# Fitting a nanobody to IbaG/YrbA

How does a binder cover exposed hydrophobic side chains without stranding the polar groups between them? That is the problem posed by this patch of helix, strand and loop on IbaG/YrbA, an acid stress-induced BolA-like protein from Permianibacter. Nothing here is measured in a laboratory: both structures and outcomes are computed.

The target sequence: MAISVEALQQRVQQAFPGDSVNATGDGYHFQLTVVSERFDGLRTVQRQQKVYAIVNDWIANGELHALTMKTLTPSEAAS

The starting nanobody: QVQLQESGGGLVQAGGSLRLTCALSERDSSIQILGWFRQPPGKEREFVASLILSSGTTHYTDSVKGRFTISRDNAENTLYLQMNSLKTEDTAVYYCAAFLFRPGDEAELKWYWGQGTQVTVSS

Structure prediction before any mutation:
Amino acid sequence: MAISVEALQQRVQQAFPGDSVNATGDGYHFQLTVVSERFDGLRTVQRQQKVYAIVNDWIANGELHALTMKTLTPSEAAS
Amino acid sequence: QVQLQESGGGLVQAGGSLRLTCALSERDSSIQILGWFRQPPGKEREFVASLILSSGTTHYTDSVKGRFTISRDNAENTLYLQMNSLKTEDTAVYYCAAFLFRPGDEAELKWYWGQGTQVTVSS
Repeated sequence: MAISVEALQQRVQQAFPGDSVNATGDGYHFQLTVVSERFDGLRTVQRQQKVYAIVNDWIANGELHALTMKTLTPSEAAS
Repeated sequence: QVQLQESGGGLVQAGGSLRLTCALSERDSSIQILGWFRQPPGKEREFVASLILSSGTTHYTDSVKGRFTISRDNAENTLYLQMNSLKTEDTAVYYCAAFLFRPGDEAELKWYWGQGTQVTVSS
């Protein structure tokens, strides 16, 4: 069974309290944008690995089929 | 582009066993998880089993736990599904699958499937 956009939103938001998290999707492909100062000093792949770790179980059990993500600092998001 | 080729399907009596094989066409460091899905007649494709490459951790759908085993031969770039104690409910097209993580400005995380191999379990 596929996850819902709401479940994705809530789980990622819990991992990034106080940060901007936006999840959208159609039940098959999902899009996620996370804006967090916790990404400061991290390369893009490191940021994306942190987000991947949050949803890895859903991926491994087939509930999340496809995801694209953007991982920005607040400074990057304001540009 | 990763290509997945399944083999080993066929007709088997209930209670029997089959071993499915999946050859991966090339090594791709983007692959994070290998797995098997299946599509029963008239139903949507469903998850069967997965193997996380970094940890070796496996996951199984409840209906196959204790009967199916996913395993891998890294040297031969090959994934297996050992299916024991087969039931008529296991009848489906079985797909080898790979989950890729491609980092970038917009990272892409996605499952890819092969062409499938038919497994038919008769009573």

Numbering runs sequentially along each chain, with no antibody scheme. Each trial swaps residues in the parent sequence, the best nanobody so far, and is compared with it.

## Trial 1: H59M/E108V

Does predicted binding go up, go down or stay flat with H59M/E108V? Up, and this variant becomes the parent sequence.

In CDR2, methionine rests against target A60 just as histidine does. In CDR3, position 108 only grazes target L67 and T68 either way, though valine removes a charge near that strand. Binder E106 gains a hydrogen bond to target T68, while framework F47 leaves target G62. This trial alone cannot divide the credit.

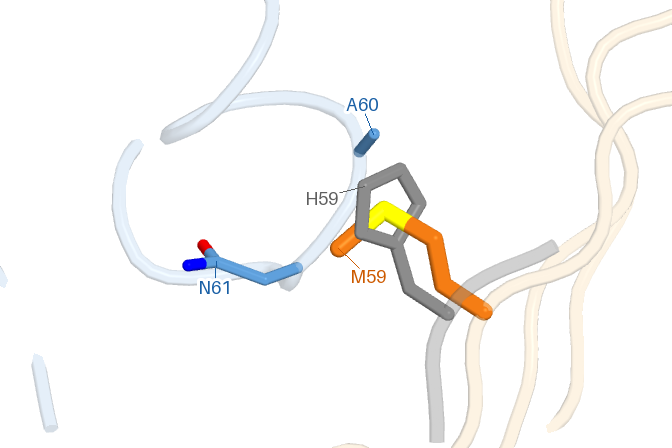
H59M beside target A60 and N61, with the old side chain gray, the new one orange and target residues blue. The close-ups each come from a single predicted structure, whose polar contacts are dashed; only those that persist from model to model count as bonds in the text.

## Trial 2: F101H/L109K

Is modelled binding better after F101H/L109K? No, it is far worse.

In the parent's CDR3, F101 lies against target Q48, Q49 and Y52. Binder L109 meets target Y52, L67 and M69 and pairs its backbone with L67. The variant cannot be placed reliably. Burying a lysine among hydrophobic groups is probably costly, but the more polar ring at 101 may also contribute.

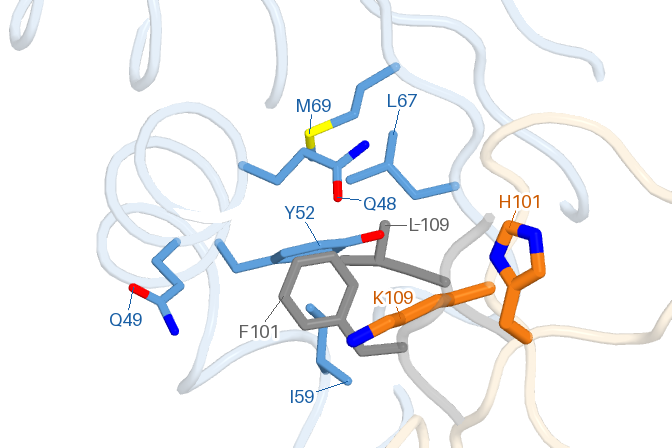
F101H/L109K with target Q48, Q49, Y52, I59, L67 and M69.

## Trial 3: Q32R

Is Q32R predicted to bind more strongly or more weakly than the parent sequence? Neither; it is about equivalent, and the parent stays.

This CDR1 position merely brushes target Y52 as either glutamine or arginine. Arginine can stack against aromatic rings, but no close contact forms here.

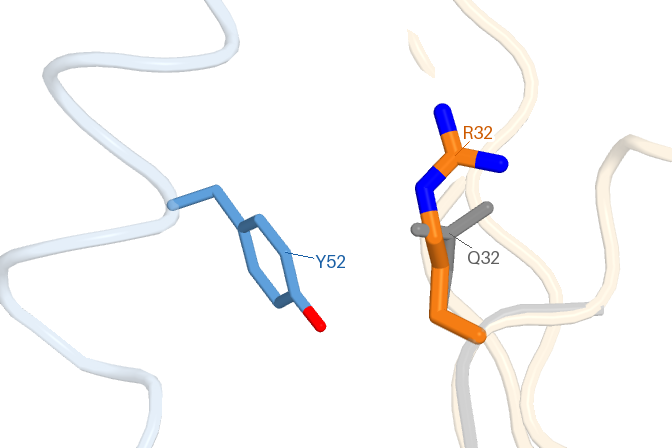
Q32R near target Y52.

## Trial 4: G104S/E106N

For predicted binding, is G104S/E106N an upgrade or a downgrade? A large downgrade.

In CDR3, serine keeps glycine's backbone hydrogen bond to target Q48. The shorter, neutral N106 loses glutamate's hydrogen bond to target T68 and its close contact with T68 and K70. Binder A107 also leaves Q48, and new contacts with target I59, N61 and G62 do not compensate. Losing an acid beside a lysine may hurt, though neither swap is isolated.

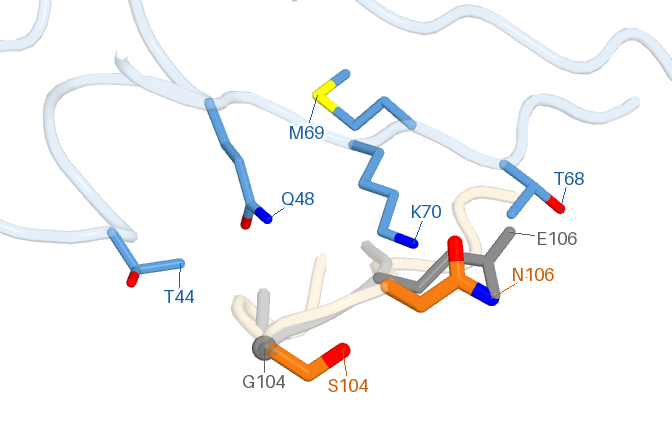
G104S/E106N with target T44, Q48, T68, M69 and K70.

## Trial 5: I52L/F99H

Is I52L/F99H worth pursuing for binding? No, it is predicted to bind far worse.

Binder I52 in CDR2 only skims target N56 and A60, whereas F99 in CDR3 sits against target Y52 and I59. The variant's position on the target is uncertain. A polar histidine on that hydrophobic surface is the likelier cause, though the leucine cannot be cleared.

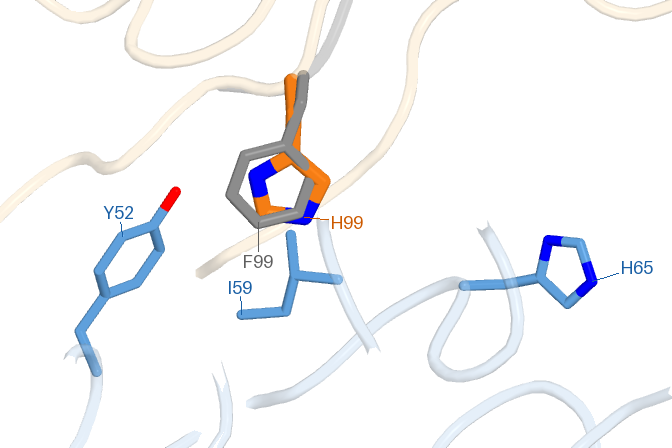
F99H with target Y52, I59 and H65.

## Trial 6: M59H

What would you expect M59H to do to binding? Probably nothing: the prediction is about level, and the parent keeps methionine.

The restored CDR2 histidine touches target A60 more lightly, while binder F47 regains target G62 and W111 settles against target I59. This variant is the starting design plus E108V alone, which suggests that valine supplies the gain in trial 1.

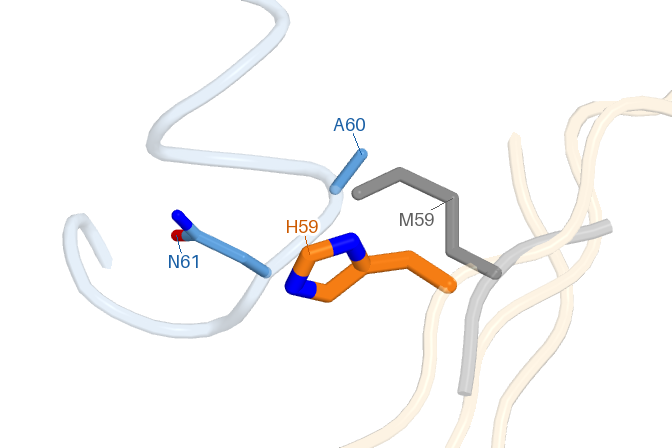
M59H beside target A60 and N61.

## Trial 7: L109I/W111F

Does L109I/W111F send predicted binding up, down or nowhere? Down, a long way.

Both swaps lie in CDR3, and together they yield no dependable complex. In the parent, W111 rests against target H65, pairs backbones with it and hydrogen-bonds to the backbone of target I59. Phenylalanine has no side-chain donor, and isoleucine's earlier branch may fit poorly among target Y52, L67 and M69.

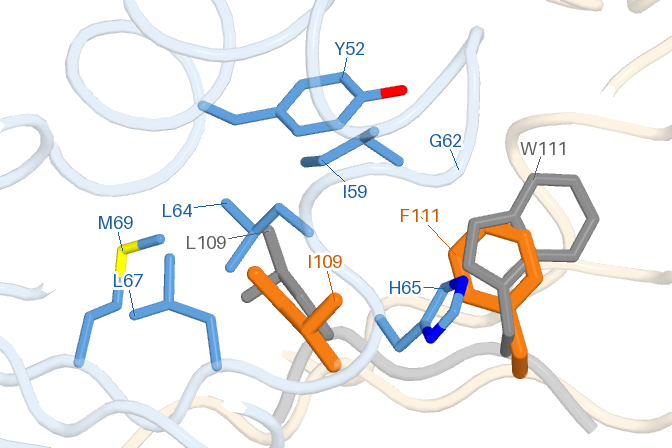
L109I/W111F with target Y52, I59, H65, L67 and M69.

## Trial 8: W111F

Is computed binding better with W111F alone? No, it is much worse.

Phenylalanine keeps the backbone pairing with target H65 and contacts both H65 and I59. However, the hydrogen bond to I59 disappears, and binder F101 loses target Y52. An aromatic ring is evidently insufficient; tryptophan's size and ring NH may both matter.

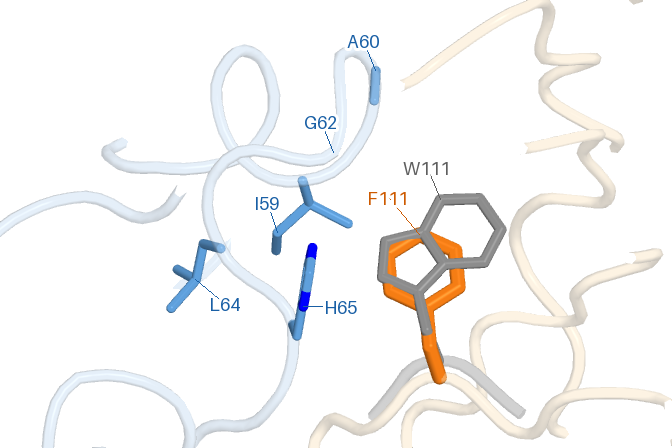
W111F with target I59, A60, G62, L64 and H65.

## Trial 9: P103G/G104R

Which describes P103G/G104R in the prediction, a stronger binder or a weaker one? A far weaker one.

In the parent's CDR3, P103 touches target V45 and the G104 backbone hydrogen-bonds to target Q48. The variant finds no convincing placement. Removing proline's rigidity while adding a bulky neighbour may disrupt the loop, but the two effects cannot be separated.

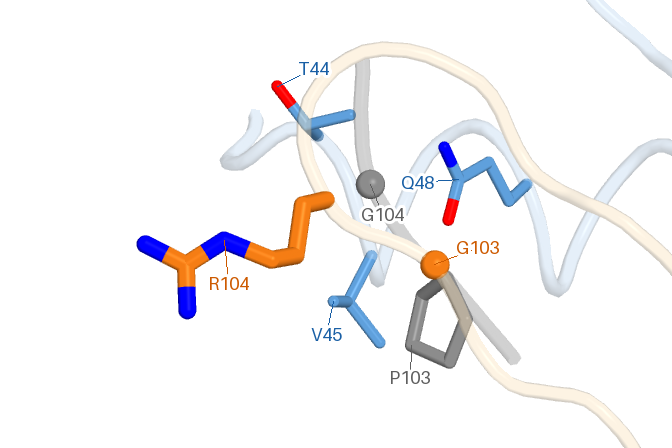
P103G/G104R with target T44, V45 and Q48.

## Trial 10: W111L

Is W111L an upgrade or a downgrade for modelled binding? A steep downgrade.

Leucine retains the contact and backbone pairing with target H65 but, like phenylalanine, loses the hydrogen bond to I59. Binder F99 shifts from target Y52 toward L64 and H65, F101 loses target Q49 and Y52, and A107 gains target M69. Both replacements at 111 loosen the hold on Y52, suggesting that tryptophan helps position the whole loop.

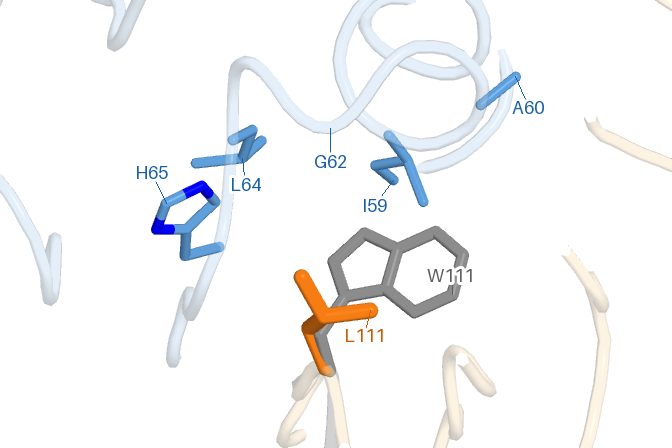
W111L with target I59, A60, G62, L64 and H65.

## Trial 11: G104Q/L109I

Is G104Q/L109I worth pursuing? No, its predicted binding is much poorer.

The swaps alter the CDR3 residues facing target Q48 and the Y52, L67 and M69 cluster, and the resulting pose is too uncertain to read. Leucine's shape may matter as well as its hydrophobicity, but L109I is never tried alone.

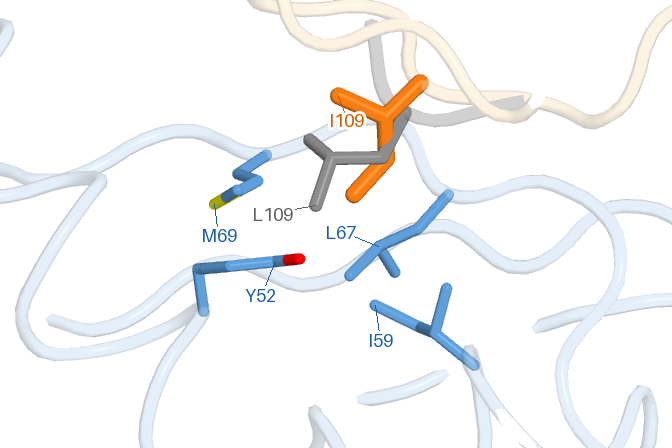
L109I with target Y52, I59, L67 and M69.

## Trial 12: G104D/A107I

What is G104D/A107I expected to do to binding? Very little, so the parent sequence stays.

Yet the CDR3 contacts rearrange. D104 makes no consistent contact, and binder P103 takes over the backbone hydrogen bond to target Q48. Position 107 gives up Q48 and its backbone pairing with target M69, and its larger side chain meets target H29 and A66. Binder E106 loses target T68 and K70. New packing may offset these losses, so neither G104 nor the E106 contacts appear indispensable.

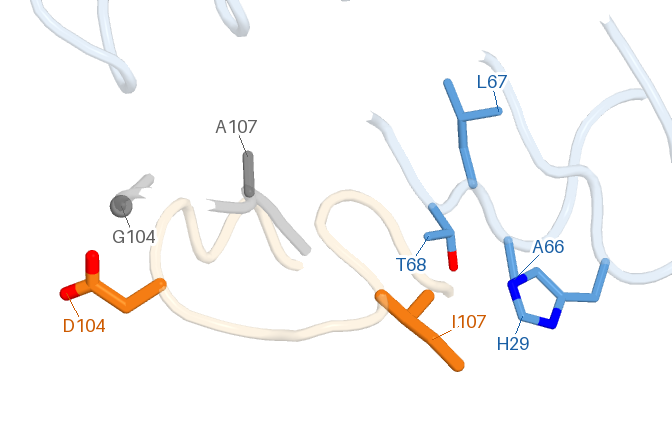
G104D/A107I with target H29, A66, L67 and T68, the old binder laid onto the new pose.

## Trial 13: Q32R/I33V

Up, down or flat: where does Q32R/I33V take predicted binding? Up, and both swaps enter the parent sequence.

In CDR1, isoleucine lies against target I59 and A60, whereas the smaller valine only brushes Y52 and I59. R32 now rests against target Y52. Since Q32R alone changes little, trimming its neighbour may let arginine reach the ring, or valine may help by itself.

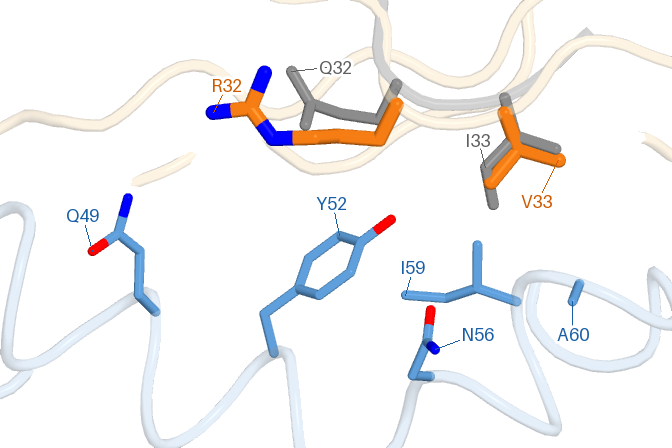
Q32R/I33V with target Q49, Y52, N56, I59 and A60.

## Trial 14: F101H/G104Q

Is predicted binding better after F101H/G104Q? No, it is considerably worse.

In CDR3, Q104 preserves the backbone hydrogen bond to target Q48. H101 also touches and hydrogen-bonds to Q48, but loses phenylalanine's contacts with target Q49 and Y52. One new polar bond may be poor payment for that broad cover, although glutamine could share the blame.

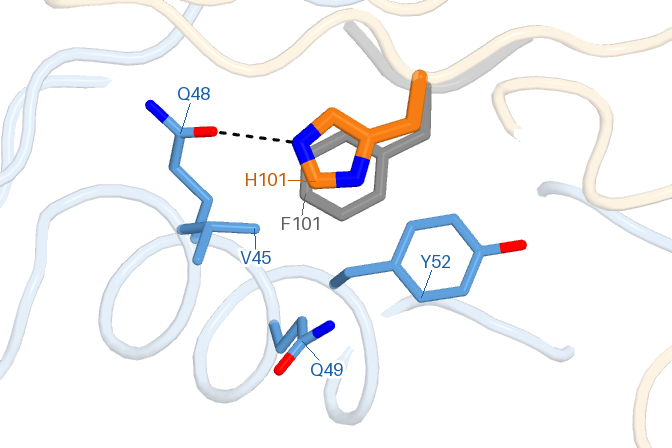
F101H with target V45, Q48, Q49 and Y52.

## Trial 15: M59H

On the present parent sequence, is M59H computed to be a stronger or a weaker binder? Stronger, and histidine is carried forward.

Either CDR2 residue contacts target A60. Binder F47 regains target G62, and W111 moves its hydrogen bond from the backbone of target I59 to that of L64. The same swap is neutral in trial 6, so its value seems to depend on the altered CDR1. The local contacts do not explain why.

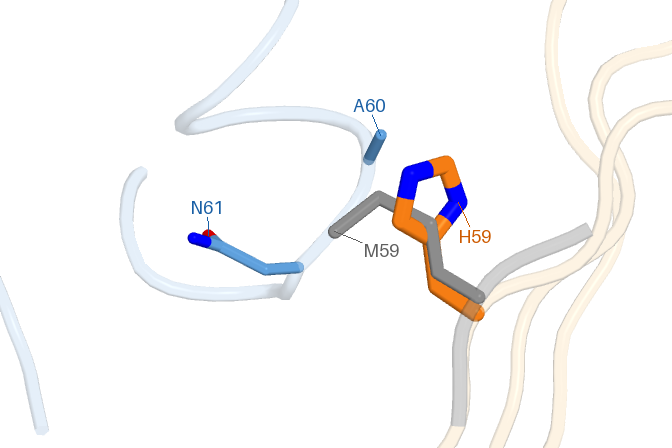
M59H beside target A60 and N61.

## Trial 16: D105E

Is D105E a predicted upgrade or downgrade? Neither; it is a sideways move, and aspartate stays.

Both CDR3 acids only graze target Q48, M69 and K70, with the longer glutamate also skimming T44. Binder W111 loses its hydrogen bond to target L64 at no evident cost, so that bond alone probably does not account for tryptophan's value.

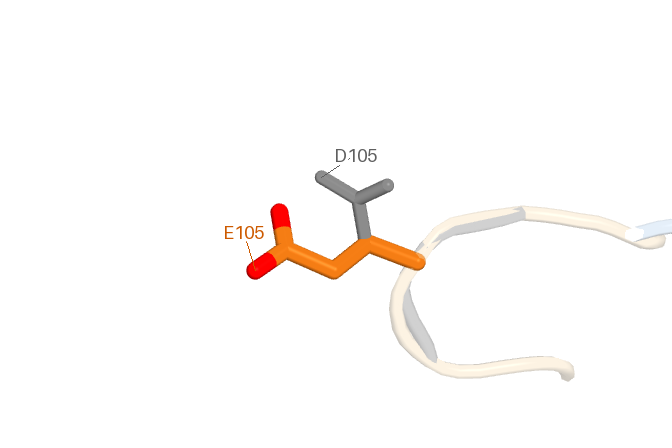
D105E, with no target residue close enough to be drawn.

## The resulting design

The best design comes from trial 15 and carries Q32R/I33V/E108V, with position 59 back to histidine. Its modelled interface is confident, and it is predicted to bind far better than the starting nanobody.

Its sequence: QVQLQESGGGLVQAGGSLRLTCALSERDSSIRVLGWFRQPPGKEREFVASLILSSGTTHYTDSVKGRFTISRDNAENTLYLQMNSLKTEDTAVYYCAAFLFRPGDEAVLKWYWGQGTQVTVSS

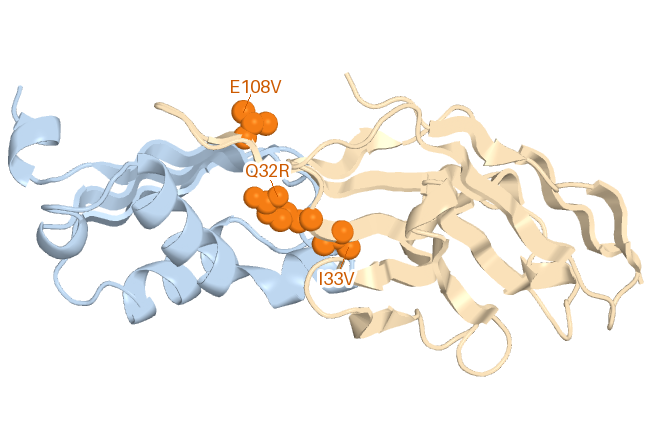
The whole final complex, target pale blue and binder pale orange, with side chains that differ from the start as orange spheres.

## What this target wants

The predictions favor a hydrophobic CDR3 core around target Y52: phenylalanines at binder 99 and 101, and leucine at 109 reaching target L67 and M69. Binder 107, 109 and 111 pair their backbones with target M69, L67 and H65. Tryptophan at 111 has the clearest support, since both smaller replacements fare badly on their own.

Around that core, they favor arginine at binder 32 with valine at 33, histidine at 59 in that setting, and valine over glutamate at 108. Binder F37, F47, S50 and I52 cover target A60 through G62, while P103 and G104 meet target V45 and Q48. Glutamate at 106 suits target T68 and K70, though the loop can do without those contacts, and either acid serves at 105.

Avoid shrinking binder W111. Be wary of polar residues at 99, 101 and 109, isoleucine at 109 and the loss of P103, remembering that these warnings all come from paired swaps.